Mutating a nanobody against bacterial RlpA

The target was RlpA, a probable endolytic peptidoglycan transglycosylase from bacteria. Its sequence, which may represent one domain of the protein, was: MRISLLLLAVSFLFACSQRVSQTGKASYYADKFNGKKTASGVTFRNSTKIAAHKTLPFGTKVKVTNLSNGKSTKVTIQDRGPHVVGRIIDLSKKSAKKIGLINQGVGNVKIEYKKKK

The starting binder was a nanobody of 120 residues: EVQLVESGGGVVQPGGSLRLSCAASGFTFSEETMYWYRQAAGIERELIARIFTDGDTNYVDSVKGRFTISRDNSENTMYLQMNSLRAEDTGLYYCAKDDDDDDDDVTYIWGQGTLVTVSS

The predicted pose of the binder on its target:
């Protein structure tokens, strides 16, 4: 009984999260979205680390790696989309610049996030 | 406690090969992306390779075709096979994992490093 409770607590602590990845294309918000409310209700600015994803819960912290140069940044999901086939995330211009995506326009990325098991 | 212990460094001539190992403990190895960095004297650490949990790999251009990162999840060990070594590959080689306690910045937990010297 006590050993089973300890095993459950240890399992919960060690299995609280799993690093999950998704590969696809990324782009960034057009300037016309600056100052607009996102699907979560926060205001988007090109200078923030706000990103859009089709399904991840709002508030999810995501590491985005540009596969062409290996540069990474962390973003927070606060919006929905993109709705273009093959695109998995849209970034702010600040985040896109940090990983060298601005000149590419659209790039191959891997995103990584923690998911409860 | 997370521990990362590199080994396999040494002195080798240009064109030679070395195999580095990183023994990991204190976390679920199979569920973490793992990294090799190197640091030459007087410069910042630079990423050279990473291996994701799904087995995908990513390399910087300067090592593509010469270095191969791999992992053995049953042994909690990551490897770096380094072929066609050049003088500019000399440096201290670190393994790393993401520091999940930092939500805002990309930061890492580091090993102590293993020295690779490429000289004639």
């Amino acid at each position: 009984m006590r050993i089973s409770l300890l095993l459950l607590a240890v399992s919960f602590l060690f299995a609280c999260s799993q690093r999950v990845s998704q590969t696809g294309k990324a782009s960034y918000y057009a300037d016309k979205f600056n100052g607009k409310k996102t699907a979560s209700g926060v205001t988007f600015r090109n200078s923030t680390k706000i990103a859009a994803h089709k399904t991840l819960p709002f508030g999810t912290k995501v590491k985005v790696t540009n596969l062409s140069n290996g540069k990474s940044t962390k973003v927070t999901i606060q919006d929905r989309g993109p709705h273009v086939v093959g695109r998995i995330i849209d970034l702010s211009k600040k985040s896109a610049k940090k990983i060298g995506l601005i000149n590419q326009g659209v790039g191959n990325v891997k995103i990584e996030y923690k998911k409860k098991k | 406690e997370v521990q990362l212990v590199e080994s396999g460094g040494g002195v080798v001539q240009p064109g030679g090969s070395l195999r580095l190992s990183c023994a990991a403990s204190g976390f679920t190895f199979s569920e973490e992306t793992m990294y090799w960095y190197r640091q030459a004297a007087g410069i910042e650490r630079e990423l050279i390779a990473r291996i994701f949990t799904d087995g995908d790999t990513n390399y910087v251009d300067s090592v593509k075709g010469r270095f191969t990162i791999s992992r053995d999840n049953s042994e909690n060990t990551m490897y770096l096979q380094m072929n066609s070594l050049r003088a500019e590959d000399t440096g201290l080689y670190y393994c790393a994992k993401d520091d999940d306690d930092d939500d805002d910045d990309v930061t890492y937990i580091w090993g102590q490093g293993t020295l690779v010297t490429v000289s004639s």

The site lay mostly on the target's strands and was rich in positive charge, from Arg19, Lys61, Lys63, Lys74, Lys110 and Lys114. It also included the acidic Glu112 and, in loops, Lys49 and Leu67. Numbering here is sequential along each chain and follows no antibody scheme.

Every structure and outcome below came from a computer prediction, and none was measured in a laboratory. At each step a script mutated the incumbent, meaning the best design so far, and the variant was compared with it.

Step 1 combined Thr33→Asp in CDR1 with Phe52→Trp in CDR2 and scored far below the starting design. Thr33 had made a hydrogen bond to the target's Glu112, and Phe52 had rested against target Leu67, Lys110 and Glu112. The variant could not be placed reliably. An aspartate might have repelled Glu112, or the larger ring might have crowded the surface, but neither mutation was tried alone.

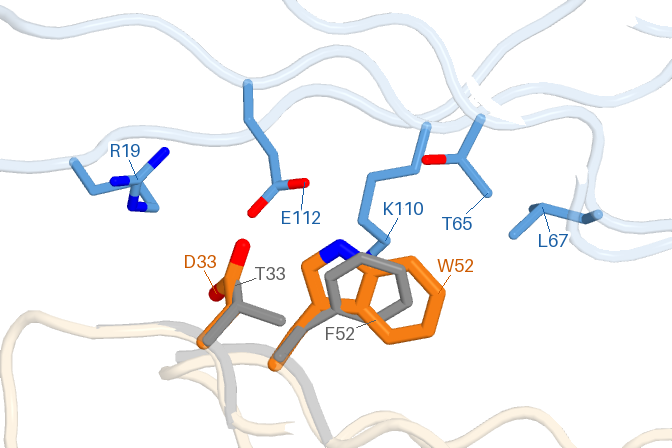
Thr33→Asp and Phe52→Trp, laid onto the earlier pose, with old side chains gray, new ones orange, and target Arg19, Leu67, Lys110 and Glu112 blue. Throughout, dashed lines are the polar contacts of just the one model drawn; some don't hold up in repeat predictions, and the text doesn't count them.

Step 2, Tyr35→Arg in CDR1, came out far behind in the prediction. The tyrosine had formed a hydrogen bond with the target's Lys63, and with arginine no dependable arrangement of the complex emerged. A likely reason was that a neutral partner for the lysine had become a positive charge facing it.

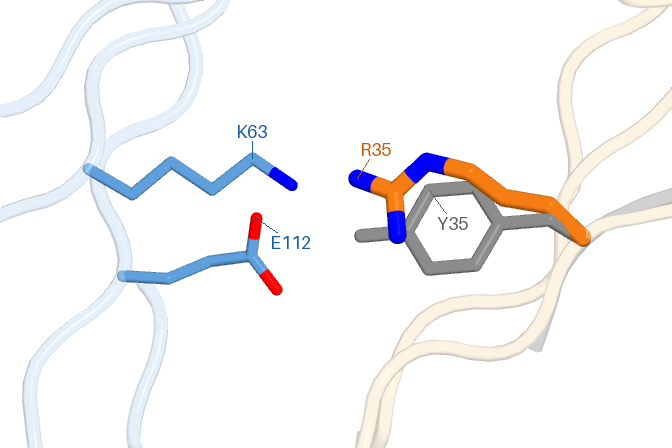
Tyr35→Arg beside target Lys63 and Glu112.

In step 3, Thr33→Ser scored about level with the incumbent, which stayed. Serine kept the hydrogen bond to the target's Glu112, suggesting that the hydroxyl mattered more than threonine's methyl group. Elsewhere, the binder's Asp56 stopped packing against target Lys110, at no evident cost.

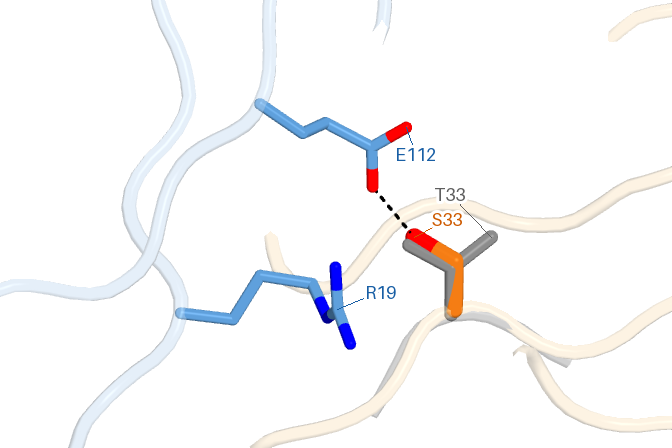
Thr33→Ser with target Arg19 and Glu112.

Step 4 made Val106→Ile in CDR3 and scored above the starting design, so it became the incumbent. Both side chains lay against the target's Lys63, Ser72, Thr73 and Lys74. Lysine has a hydrocarbon stem beneath its charged tip, and isoleucine's extra carbon may have covered these nonpolar surfaces more fully. The binder's Asp56 again lost its packing against target Lys110, though it kept the salt bridge.

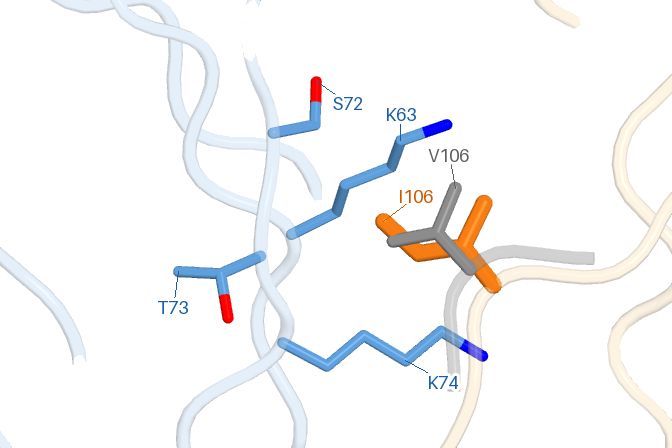
Val106→Ile with target Lys63, Ser72, Thr73 and Lys74.

Step 5 paired Asp105→Trp with Tyr108→Asp, both in CDR3, and fell far behind in the prediction. Trp105 retained a backbone hydrogen bond to the target's Lys74 and spread over target Arg19, Lys63, Glu112, Tyr113 and Lys114. Asp108, however, gave up the tyrosine's hydrogen bond to Lys63 and found no steady partner. Among other shifts, the binder's Glu32 and Asp100 lost their salt bridges to Lys114. The new packing apparently did not make up for the polar contacts lost.

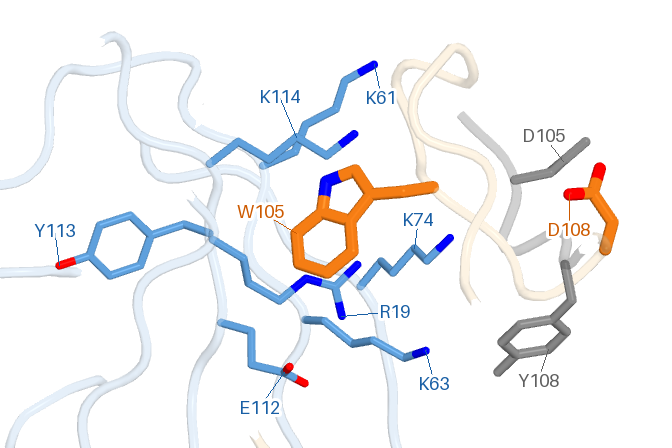
Asp105→Trp and Tyr108→Asp, with the old binder laid onto the new pose, near target Arg19, Lys63, Lys74, Glu112, Tyr113 and Lys114.

With Tyr35→Met in CDR1 and Asp100→Tyr in CDR3, step 6 scored far below the incumbent. The prediction yielded no trustworthy placement. Methionine lacked the hydroxyl that could bond to the target's Lys63, and tyrosine could not reproduce Asp100's salt bridges to target Arg19 and Lys114. Either loss, or both, could have been responsible.

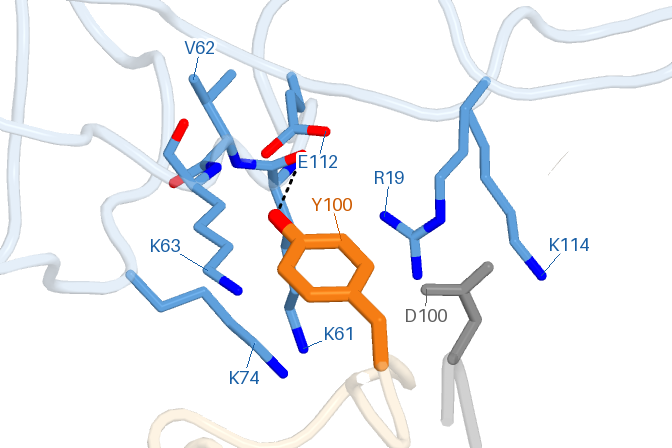
Asp100→Tyr with target residues including Arg19, Lys63, Glu112 and Lys114.

Step 7, Asp56→Glu in CDR2, made no real difference to the prediction and was not kept. Glutamate preserved the salt bridge to the target's Lys110 and added some packing against it. The flexible lysine could presumably meet an acid of either length.

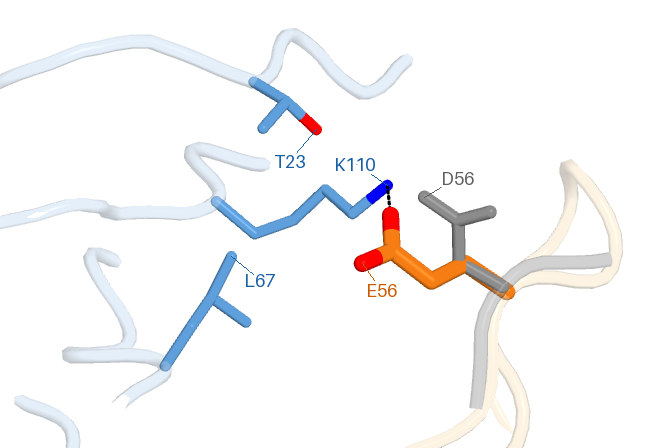
Asp56→Glu with target Thr23, Leu67 and Lys110.

Step 8 introduced Asp102→Ala and Asp105→Glu in CDR3 and came out roughly even, leaving the incumbent in place. Before and after, both positions made backbone hydrogen bonds to the target's Lys74. Such bonds need no particular side chain, which probably explained the tolerance. A hydrogen bond from the binder's Asp54 to target Ser21 disappeared without apparent penalty.

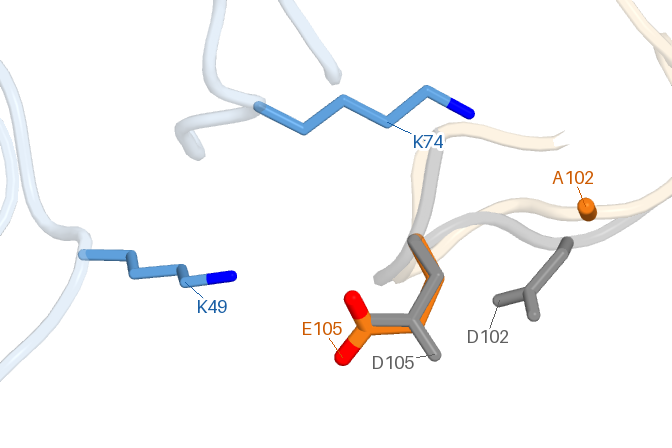
Asp102→Ala and Asp105→Glu near target Lys49 and Lys74.

Step 9 joined Asn58→Leu in CDR2 with Asp102→Tyr in CDR3 and came out ahead in the prediction, so both were carried forward with Ile106. Asn58 had hydrogen bonded to the backbone of the target's Leu67, whereas leucine packed against that residue, a natural pairing of hydrophobic side chains. Tyr102 simply kept the backbone bond to target Lys74. Meanwhile the binder's Arg50 no longer sat close to the like charge of target Lys63, and its Phe52 lost touch with Leu67. The contacts made Leu58 the more plausible contributor, but the gain belonged to the pair.

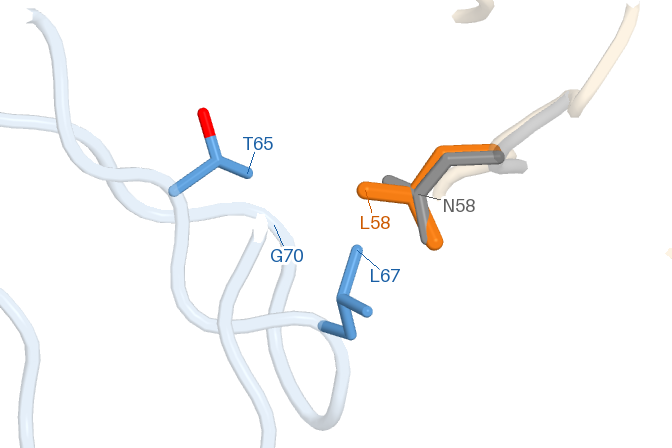
Asn58→Leu with target Thr65, Leu67 and Gly70.

Asp105→Glu, alone in step 10, scored about the same as the new incumbent and was set aside. The backbone hydrogen bond to the target's Lys74 persisted, and the longer side chain added no contact.

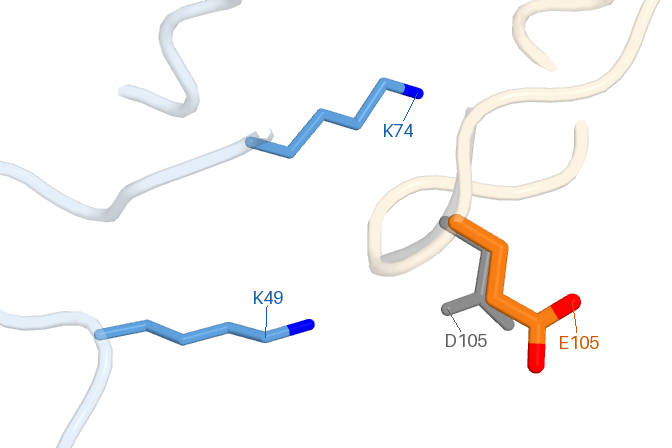
Asp105→Glu near target Lys49 and Lys74.

Step 11 put Asp56→Glu and Asp105→Glu together, and the result was a near tie that left the incumbent unchanged. Glu56 packed against the target's Lys110 and formed a salt bridge with it, as Asp56 did in this incumbent. Glu105 kept its backbone bond and reached target Lys49 for a new salt bridge. An ion pair open to water often adds little, which may have been the case here.

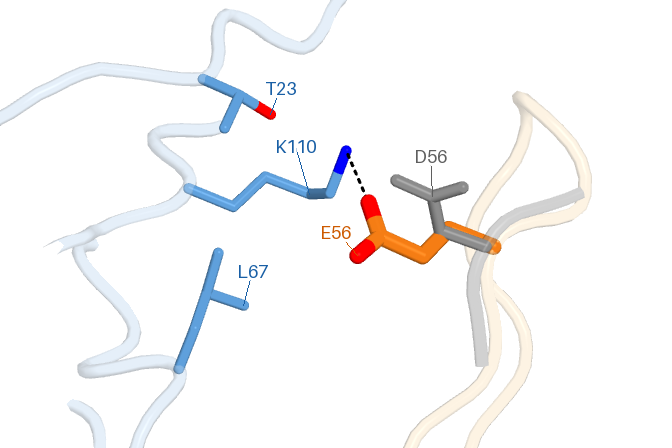
Asp56→Glu beside target Thr23, Leu67 and Lys110.

In step 12, Glu32→Lys in CDR1 and Asp104→Tyr in CDR3 left the variant far behind in the prediction. In the incumbent, Glu32 formed a salt bridge with the target's Arg19, and Asp104 formed one with target Lys61. The variant had no convincing position on the target. Reversing one charge and removing another probably spoiled the match to this basic surface, although their shares could not be separated.

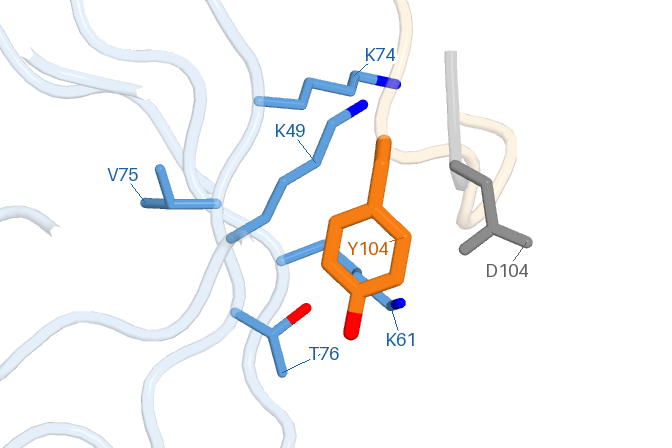
Asp104→Tyr, with the variant laid onto the earlier pose, near target Lys49, Lys61 and Lys74.

Step 13 changed two CDR3 neighbors, Asp103→Glu and Asp104→Gly, and scored below the incumbent. Asp103 had leaned on the target's Lys61, while Glu103 only grazed it and target Lys74. Gly104 made a backbone hydrogen bond to Lys74 in place of the salt bridge to Lys61. Both mutations thus reduced contact with Lys61, a plausible cause, and glycine may also have loosened the loop.

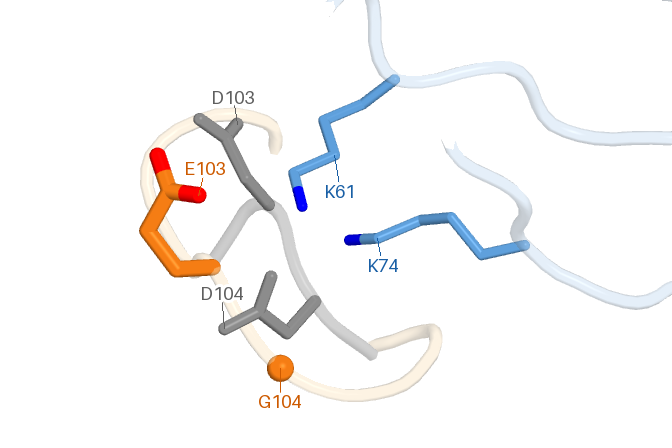
Asp103→Glu and Asp104→Gly with target Lys61 and Lys74.

Step 14, Asp56→Tyr with Ile106→Gly, came out behind in the prediction. Tyr56 lay against the target's Leu67 and Lys110 but could not form the salt bridge. Glycine, having no side chain, lost all of isoleucine's packing on target Lys63 and Ser72 through Lys74. New contacts elsewhere, including a salt bridge from the binder's Asp103 to target Lys61, evidently did not compensate. Either mutation could have contributed to the decline.

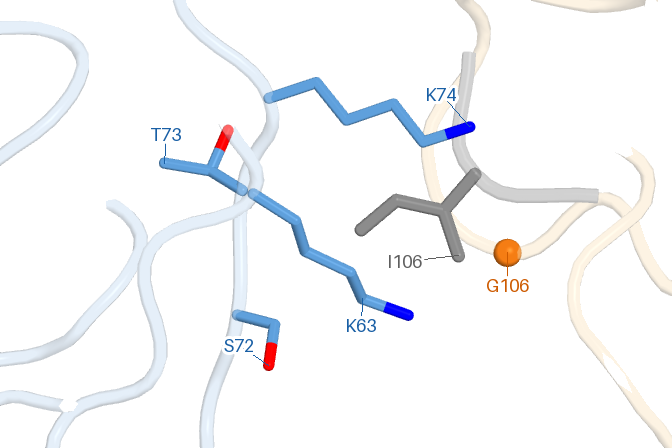
Ile106→Gly with target Lys63, Ser72, Thr73 and Lys74.

Taken alone in step 15, Asp100→Tyr scored below the incumbent. Aspartate had formed salt bridges with both Arg19 and Lys114 of the target, whereas tyrosine only packed against Arg19, and the binder's Asp98 lost its own packing there. An acid seemed to suit these two positive residues better than a ring. The drop was smaller than in step 6, hinting that Tyr35→Met had added harm there, though the incumbents differed.

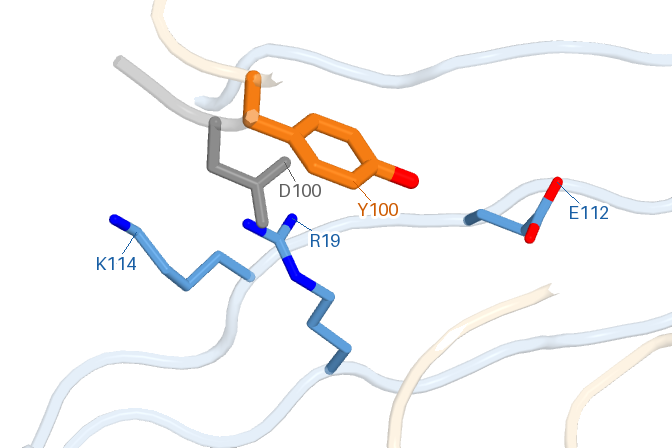
Asp100→Tyr with target Arg19, Glu112 and Lys114.

Step 16 combined Asp56→Tyr with the reversion Leu58→Asn and scored far below the incumbent. Tyr56 again lost the salt bridge to the target's Lys110 while packing against it and Leu67. Asn58 returned to bonding with the Leu67 backbone, and the binder's Arg50 once more sat close to target Lys63. This echoed step 9 in reverse and was consistent with a benefit from Leu58, without isolating it.

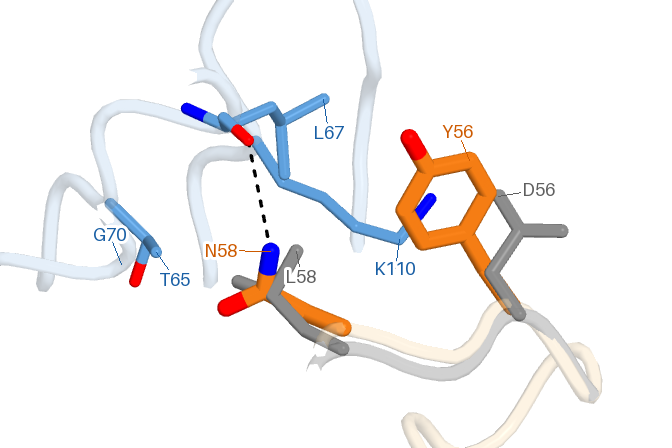
Asp56→Tyr and Leu58→Asn with target Thr65, Leu67, Gly70 and Lys110.

In step 17, Thr53→Tyr in CDR2 came out behind in the prediction. Threonine had only brushed the target's Arg19 and Ser21, while tyrosine packed against target Val20 and Ser21 and hydrogen bonded to the Ser21 backbone. Yet the binder's Asp98 lost its packing on Arg19, and its Tyr108 lost the hydrogen bond to target Lys63. The bulky ring may have shifted the binder enough to disturb CDR3.

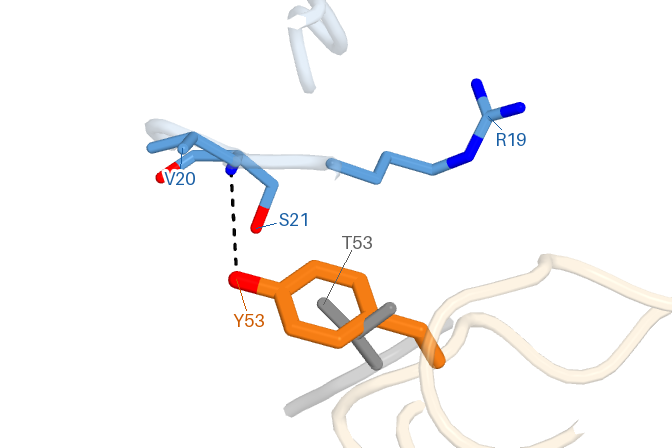
Thr53→Tyr with target Arg19, Val20 and Ser21.

The best design overall was the one from step 9, carrying Asn58→Leu, Asp102→Tyr and Val106→Ile. It scored far above the starting design, and its interface was predicted with moderate confidence. Its sequence was: EVQLVESGGGVVQPGGSLRLSCAASGFTFSEETMYWYRQAAGIERELIARIFTDGDTLYVDSVKGRFTISRDNSENTMYLQMNSLRAEDTGLYYCAKDDDDYDDDITYIWGQGTLVTVSS

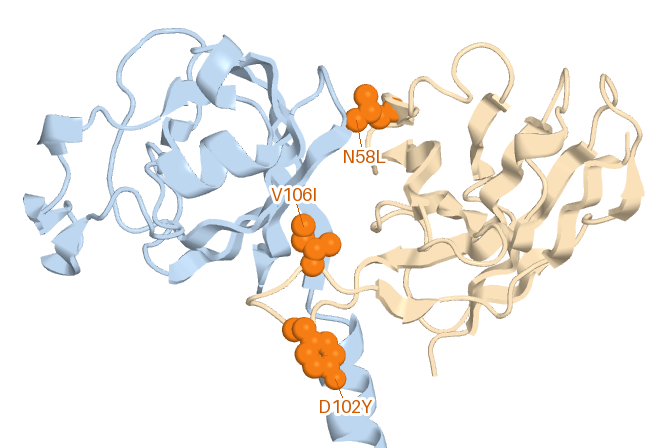
The whole final complex, with the target pale blue, the binder pale orange and the side chains that differ from the start as orange spheres.

The predictions favored a binder that met this target's positive charges with acids: Glu32 at target Arg19, Asp100 at Arg19 and Lys114, Asp104 at Lys61, and either aspartate or glutamate at position 56 for Lys110. Of these, only Asp100 had its charge removed in isolation. They also favored hydroxyl groups, with threonine or serine at 33 for target Glu112 and tyrosines at 35 and, less certainly, 108 for Lys63. The binder's Arg50, Phe52, Asp54 and Asp98 made further contacts, but none was mutated alone.

Hydrophobic side chains were favored at two places: isoleucine at 106, over target Lys63 and Ser72 through Lys74, and probably leucine at 58, against Leu67. Binder positions 102 and 105 bonded through the backbone and allowed some variation. The predictions argued against positive charge at 35 and probably 32, against trading salt bridges for aromatic rings, and against glycine where a side chain had held a contact. Bulky additions at 53, and possibly 105, were also disfavored, even though they made new contacts of their own.